# Binding an aromatic patch on a bacterial acid phosphatase

Picture a phenylalanine on a short helix, with another phenylalanine four residues away on either side. It sits in the middle of our binding site on a bacterial acid phosphatase, and facing it is a minibinder of 69 residues. Every structure and outcome you will meet is a computed prediction, with nothing measured.

Here is the target: MTLLYLVRHGQTEWSKSGQHTSFTDLDLTEHGVKQATALRERLDPSEFGLVLTSPRMRARKTAELAGFTDYEVTDDLQEWNYGDYEGKTSAQIREDHHGWRLWFNGVPNGETADQVRERLTRVVHRVRASGVDKAICFGHGHASRVLALCWMDFPLIFGQAFPLEVASISILGREKESWAMLRWNS

And here is the starting binder: SNLTAIEEMGLKYTKYMKKQGYSDEEIAKRLSVLDLIDDDSLREVLEEESDEQLEEIFKAFIINYDANQ

Folding the sequences together gives this model.
Amino acid sequence: MTLLYLVRHGQTEWSKSGQHTSFTDLDLTEHGVKQATALRERLDPSEFGLVLTSPRMRARKTAELAGFTDYEVTDDLQEWNYGDYEGKTSAQIREDHHGWRLWFNGVPNGETADQVRERLTRVVHRVRASGVDKAICFGHGHASRVLALCWMDFPLIFGQAFPLEVASISILGREKESWAMLRWNS
Amino acid sequence: SNLTAIEEMGLKYTKYMKKQGYSDEEIAKRLSVLDLIDDDSLREVLEEESDEQLEEIFKAFIINYDANQ
Repeated sequence: MTLLYLVRHGQTEWSKSGQHTSFTDLDLTEHGVKQATALRERLDPSEFGLVLTSPRMRARKTAELAGFTDYEVTDDLQEWNYGDYEGKTSAQIREDHHGWRLWFNGVPNGETADQVRERLTRVVHRVRASGVDKAICFGHGHASRVLALCWMDFPLIFGQAFPLEVASISILGREKESWAMLRWNS
Repeated sequence: SNLTAIEEMGLKYTKYMKKQGYSDEEIAKRLSVLDLIDDDSLREVLEEESDEQLEEIFKAFIINYDANQ
């Protein structure tokens, strides 16, 4: 039974301010570095047969600081492309779109929810086909929530209900016959 | 039914939580997750998903709630 660990990268200036960050290649804050380094106390790299990371510096650096020196980069773990909303907070977006929420209203000139689902489903398939006991993905807040929904075959609208903090660890797996969330946002 | 989708899902989630042994107070706290989801979108889920699939979703809601205590 394969376990899939999800790690959201450590704090950046924009995760701190609440600005949507996809391709903007920000580094970790000093606090983010401490968060990522502390993951060494909670993760043993030798236990993982498959280690994947987003191409973004913040994700790769989180993996490295957590003690993972041998990982594969995949574009499929890239954060949701927010298009015109890159660098904006939800409050700024809502000044022009009252009640805006990513999961229901989408983004202009970015990825659709179906596009994000498609590429994260590829990650699910890759992990399940690997045959390893434990896999780990270093990635981003919204992409990791989509990945979890794909793992469980849940409708994407439920992504709003599963907040995910920087430097958190979540575990997906199997419970009896069901693909399941075992731990979330810890 | 004249219930909103949020109300209908809330009844199903309440029934599940009662079966699991949760108190009325514990149930009331956990129902707040449904306020996060658009009613029209939730209507589509109720029409398309089996009760078995909804129970899996309810399990994940509980895991998320417990993580934030």

That central ring is the target's F158, flanked by F154 and F162. Every residue I number above 100 belongs to the target, and the rest belong to the binder. The binder's helix 4 lies across these rings, while helix 3 and the loop before it reach F104, I157 and F158. We judge each variant against the incumbent, the best design so far.

## Helix 4 and the phenylalanine patch

We begin with L36→K in helix 2 and A60→M in helix 4, and the predicted verdict is strongly destabilizing for binding. In the starting design, L36 makes a backbone hydrogen bond to the target's R101, and A60 nestles against F154, F162 and M181. The variant has no reliable placement on the target. Methionine may be too large for alanine's space, but we cannot separate the two mutations.

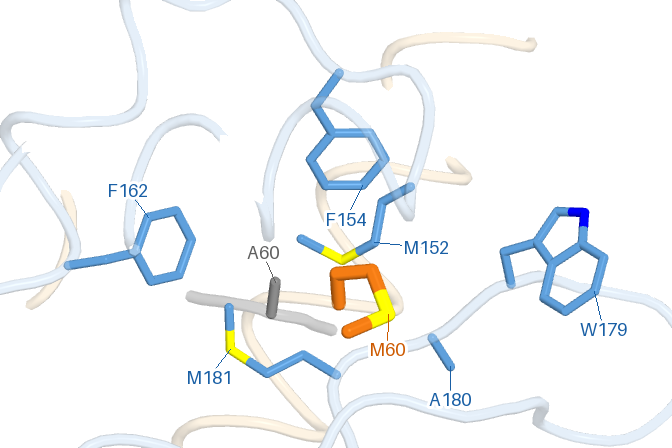
A60→M near the target's F154, F162 and M181, with the old side chain gray, the new one orange and target residues blue. Only one of the repeated predictions is pictured each time, with dashes for its possible hydrogen bonds; some don't hold up in repeat predictions, and the text doesn't count them.

Let's talk about I57→E, which is predicted to hurt binding badly. The isoleucine, on helix 4, rests against the target's F154 and F158, and with glutamate there, no convincing complex forms. The likely cost is burying a charge against nonpolar rings.

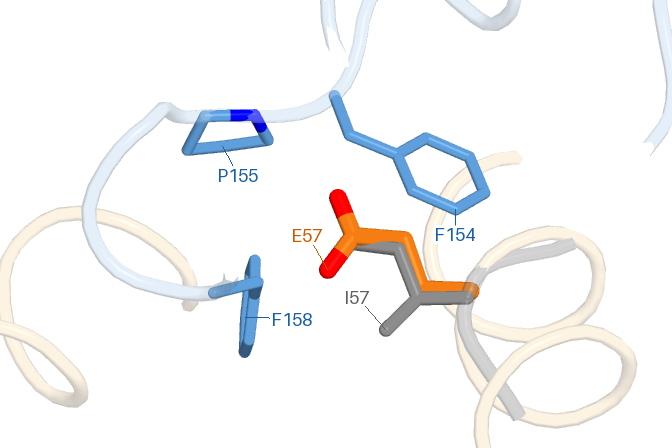
I57→E, laid onto the incumbent's pose, beside the target's F154, P155 and F158.

N68→I, applied near the end of helix 4, yields what is expected to be a looser binder. Asparagine grazes the target's P163 and N185, while isoleucine grazes only P163. Elsewhere, Q53 gains contact with F154. These small shifts don't clearly explain the loss.

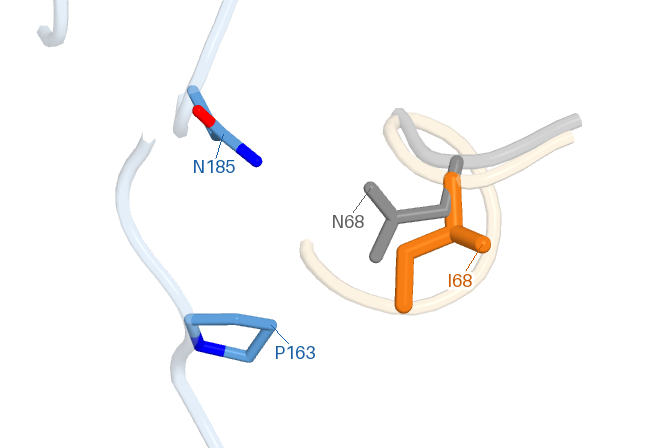
N68→I beside the target's P163 and N185.

The variant with I57→M and F61→H, modelled with the target, seems a far weaker binder. On helix 4, I57 covers the target's F154 and F158, and F61 covers F158 and F162. Once both change, the binder's position is uncertain. A flexible methionine and a smaller, more polar histidine may suit these rings poorly, though either could be responsible.

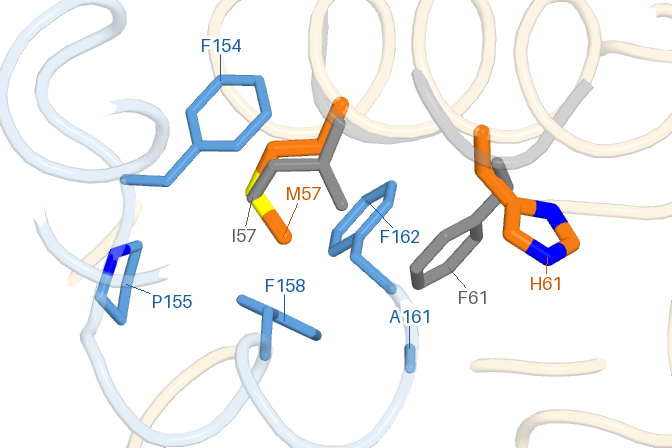
I57→M and F61→H, laid onto the incumbent's pose, facing the target's F154, F158 and F162.

## The loop beside the target's F104

The computed effect of D38→L on binding is a large reduction. Aspartate lies against the target's F104, whereas leucine only brushes R101. The binder's I37 also loses F104, and L42 loses F158. That suggests aspartate helps hold this loop in a shape that presents its neighbours to the target.

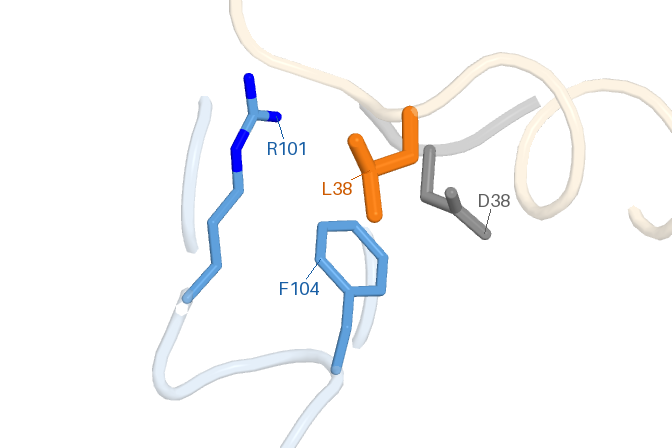
D38→L near the target's R101 and F104.

## Along the face of helix 4

Our next change is E56→W with A60→M, and the modelled verdict is severely destabilizing for binding. Both original residues touch the target's F154, with A60 also meeting F162 and M181. The variant finds no dependable binding position. A60→M has now appeared with different partners, which makes it a suspect.

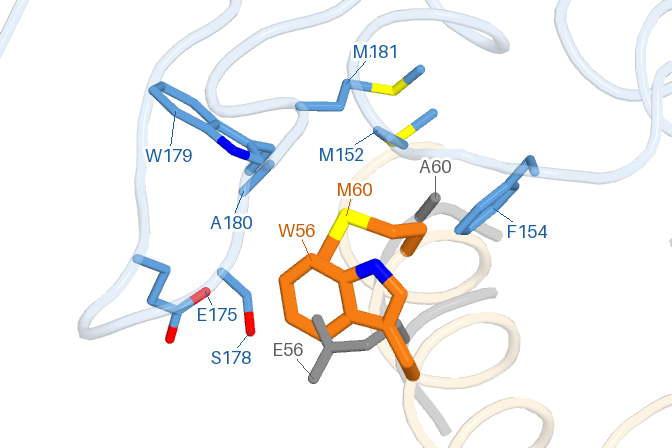
E56→W and A60→M among the target's F154, E175, S178 and M181.

Let's turn to Q53→G with A60→E, a pair expected to hurt binding greatly. Q53 hydrogen bonds to the backbone of the target's D153, and glycine has no side chain to do that job. Glutamate, meanwhile, would bring charge into A60's nonpolar niche. Either could explain why no trustworthy complex emerges.

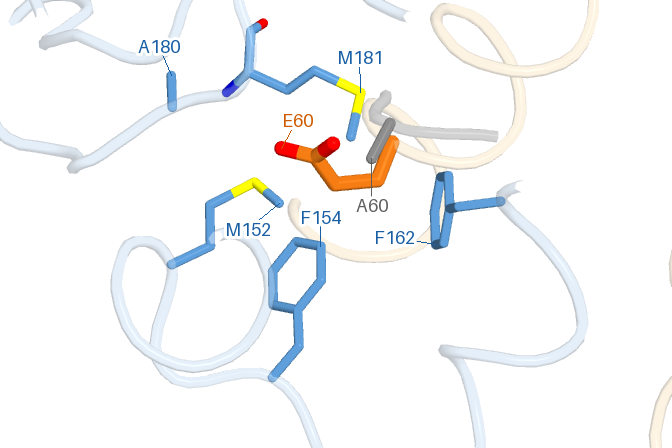
A60→E, laid onto the incumbent's pose, against the target's F154, F162 and M181.

A60→W and N64→F, applied together, yield a much looser predicted binder. N64 hydrogen bonds to the backbone of the target's A161 and leans on F162 and W184. The new contacts can't be read reliably, but a phenylalanine side chain cannot make that bond, and tryptophan probably overfills position 60.

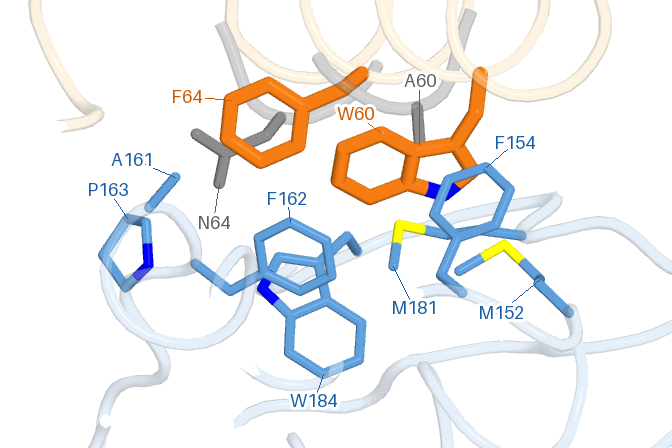
A60→W and N64→F with the target's F154, A161, F162, M181 and W184.

Modelled in complex, the variant carrying D38→L and N64→R looks far weaker. The incumbent's contacts from D38 to F104 and from N64 to A161 give way to an ill-defined interface. Since D38→L was damaging alone, we learn little about the arginine.

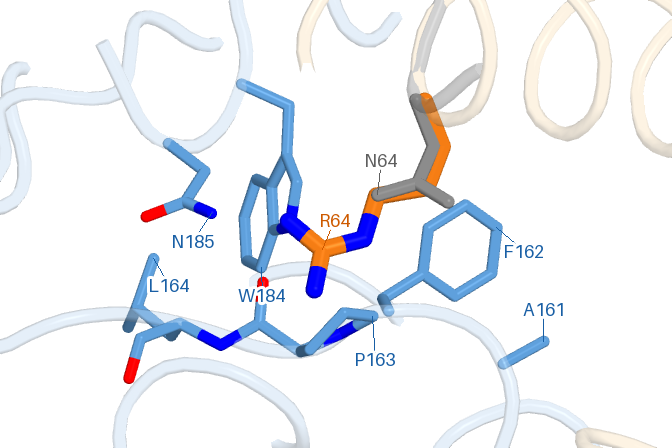
N64→R, laid onto the incumbent's pose, near the target's A161, F162 and W184.

## Toward either end of helix 4

The predicted effect of N68→Q on binding, still judged against the starting design, is an improvement. Glutamine skims the target's P163 and gives up asparagine's faint contact with N185. Elsewhere, Q53 gains F154 and S41 loses F104. The isoleucine variant gained that same Q53 contact and fared worse, so the contacts leave this result unexplained. We carry N68→Q forward.

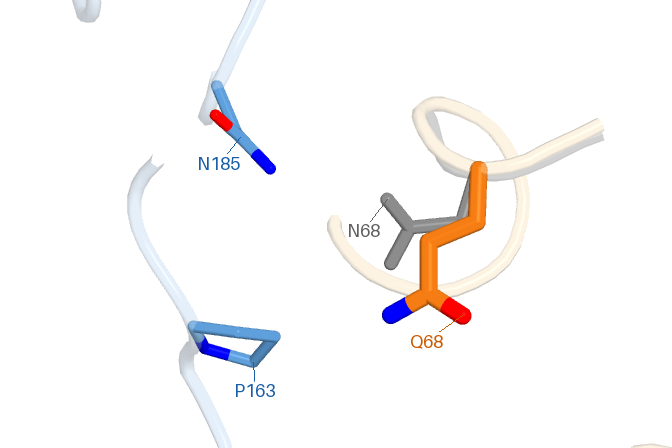
N68→Q beside the target's P163 and N185.

Now the change is L42→I with E56→W, and the computed verdict is stabilizing for binding. Position 42, in helix 3, touches the target's F158 either way. In the incumbent, E56 meets F154 and S178 but sits near E175, another negative charge. Tryptophan spreads over F154, E175, S178 and A180, and hydrogen bonds to S178. Q53 also gains a hydrogen bond to the backbone of M152.

Trading repulsion for a broad ring that can donate a hydrogen bond is a plausible explanation, although neither mutation is tested alone. It also points toward A60→M as the trouble in the earlier pairing with E56→W. Both L42→I and E56→W join the incumbent.

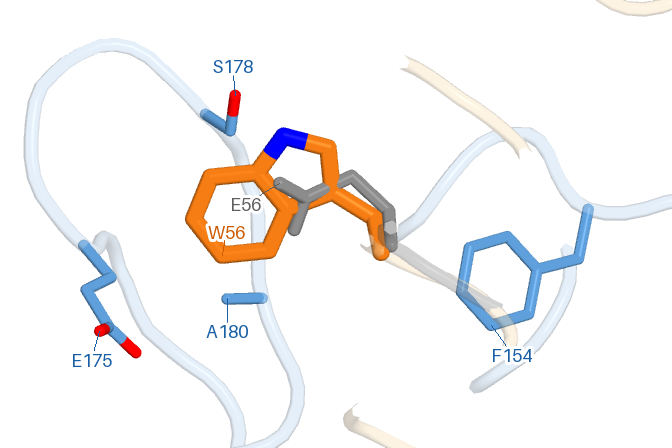
E56→W with the target's F154, E175, S178 and A180.

## Around the target's A161 and the rim of the patch

Let's talk about L36→F with N64→H, which is predicted to hurt binding severely. In the incumbent, L36 touches the target's A161 as well as bonding to R101, and N64 bonds to the A161 backbone. The variant cannot be placed with any certainty. Histidine can form hydrogen bonds, but perhaps not with asparagine's geometry, and the bulkier residue at 36 may also interfere.

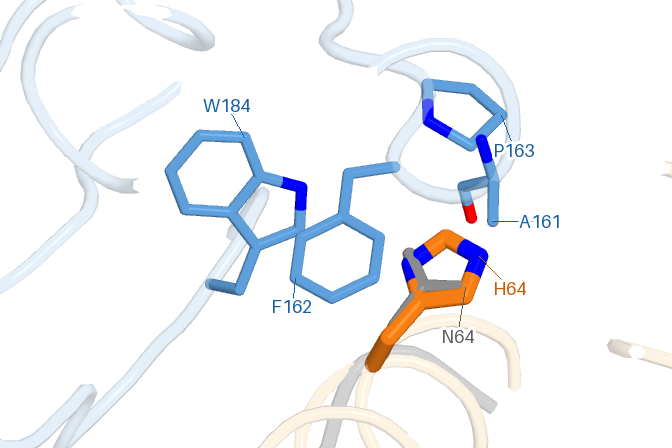
N64→H beside the target's A161, F162 and W184.

W56→Y and A67→V, applied to helix 4, yield a far looser modelled binder. W56 has its broad footprint and its bond to the target's S178, while A67 only just reaches W184 and N185. No clear binding arrangement survives. Tyrosine may not reproduce tryptophan's fit, or valine, less comfortable in a helix than alanine, may disturb this end.

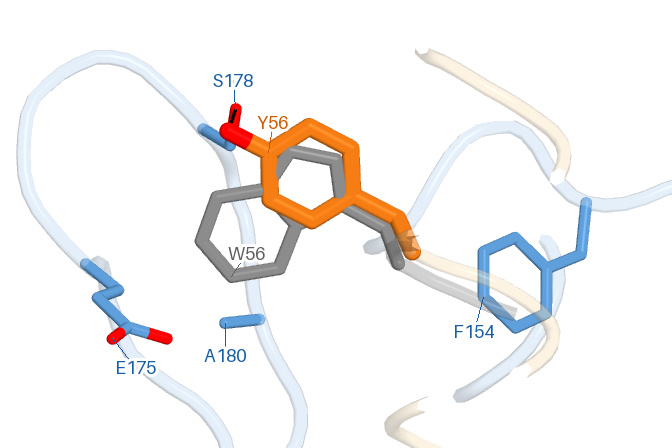
W56→Y among the target's F154, E175, S178 and A180.

The variant with I37→Q and I57→P, modelled against the target, appears much weaker. From the loop, I37 contacts the target's F104, I157 and F158, while I57 sits on F154 and F158. We have no credible complex to inspect, but glutamine would put a polar group on a greasy surface, and proline could kink helix 4.

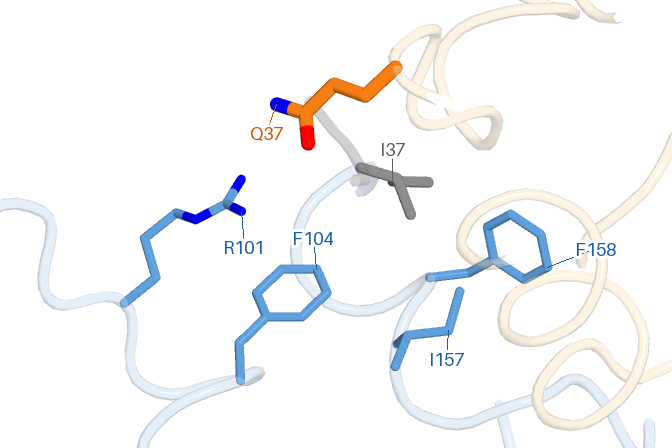
I37→Q, laid onto the incumbent's pose, near the target's F104, I157 and F158.

The expected effect of D38→S with N64→L is a steep reduction in binding. D38 originally meets the target's F104 and N64 bonds to A161, but the variant's placement is unresolved. Leucine is close to asparagine in size yet lacks its amide, so that bond may matter, as may the altered loop.

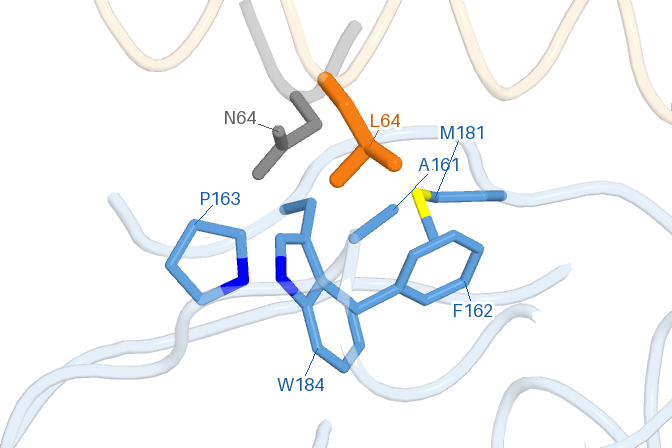
N64→L near the target's A161, F162 and W184.

For Q69→N, the predicted verdict is neutral for binding. Neither residue makes lasting contact with the target from the binder's tip, so shortening the side chain presumably changes little. The incumbent stays.

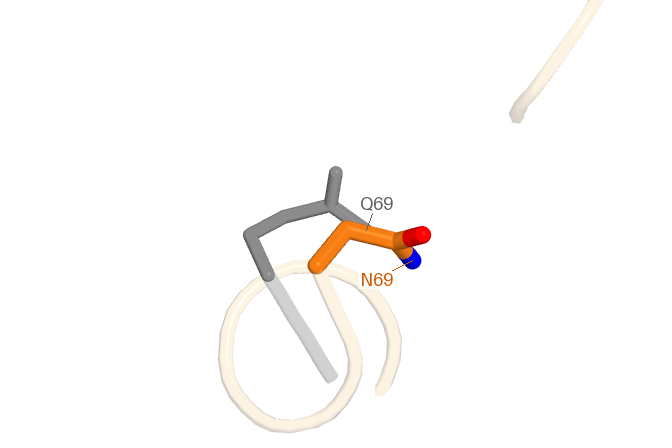
Q69→N, with no target residue close enough to draw.

## The surface around the target's I157 and F158

Let's take I37→F with I42→L, a pair computed to help binding. Phenylalanine keeps isoleucine's contacts with the target's F104, I157 and F158, and extends to A161. Position 42 returns to leucine and still touches F158. Nearby, L36 gains Q160 and F61 gains A161, while D38 loses F104 and S41 loses I157. The larger ring may fill this hydrophobic surface more fully, though the credit belongs to the pair. We keep both mutations.

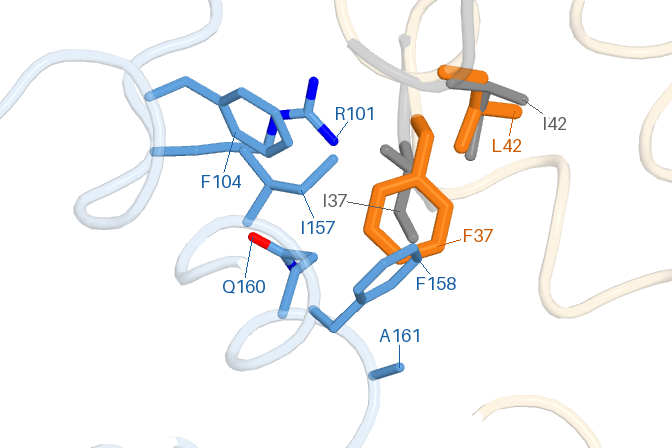
I37→F and I42→L with the target's F104, I157, F158 and A161.

V45→I and N64→M, applied to this incumbent, yield a binder predicted to be much looser. Position 45, in helix 3, keeps its contacts with the target's P155, I157 and F158. Methionine at 64 lies against A161, F162 and W184, but the hydrogen bond to the A161 backbone is gone. A60 also loses F162, while Q68 settles onto P163. The missing bond is a reasonable suspect, though extra bulk at 45 could contribute.

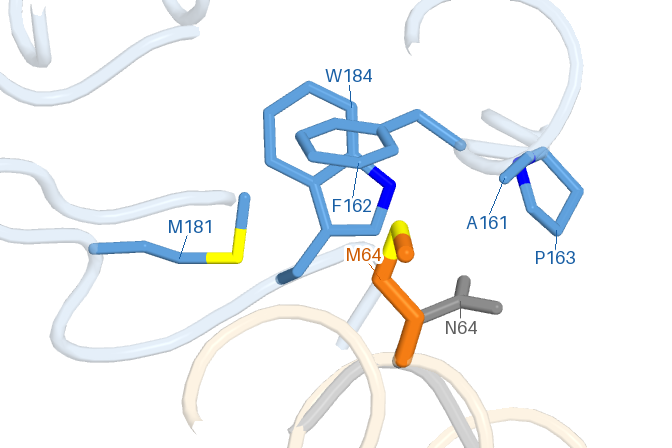
N64→M beside the target's A161, F162, P163 and W184.

## The interface as a whole

The best design overall carries I37→F, E56→W and N68→Q, with position 42 back at its original leucine. It is predicted to bind far better than the start, through a confidently modelled interface.

Here is its sequence: SNLTAIEEMGLKYTKYMKKQGYSDEEIAKRLSVLDLFDDDSLREVLEEESDEQLEWIFKAFIINYDAQQ

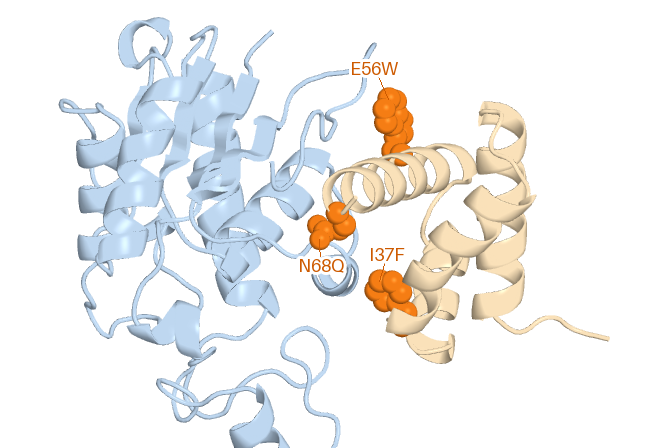
The whole final complex, with the target pale blue, the binder pale orange and the side chains that differ from the start as orange spheres.

So what does this target want? The predictions favor hydrophobic cover for its F154, F158 and F162, supplied by the binder's I57 and F61, with L42 and V45 alongside and I63 reaching M181 and R183. They favor designs with large aromatics at the edges: phenylalanine at 37, toward F104, and tryptophan at 56, beside E175. That acidic target residue also forms a salt bridge with the binder's K59.

Around this core, they favor amides that bond to the target's backbone, from Q53 to M152 and D153, and from N64 to A161. Keep position 60 small and position 64 an asparagine. Every variant replacing either fares far worse, although always with a second mutation present. Aspartate at 38 and glutamine at 68 are also preferred, for reasons their direct contacts don't settle.

The clearest things to avoid are a negative charge at 57 and leucine at 38. Proline in helix 4 and an acid facing the target's E175 look unwise too. Add bulk where the edge of the patch has room, and preserve the close fit and hydrogen bonds along helix 4.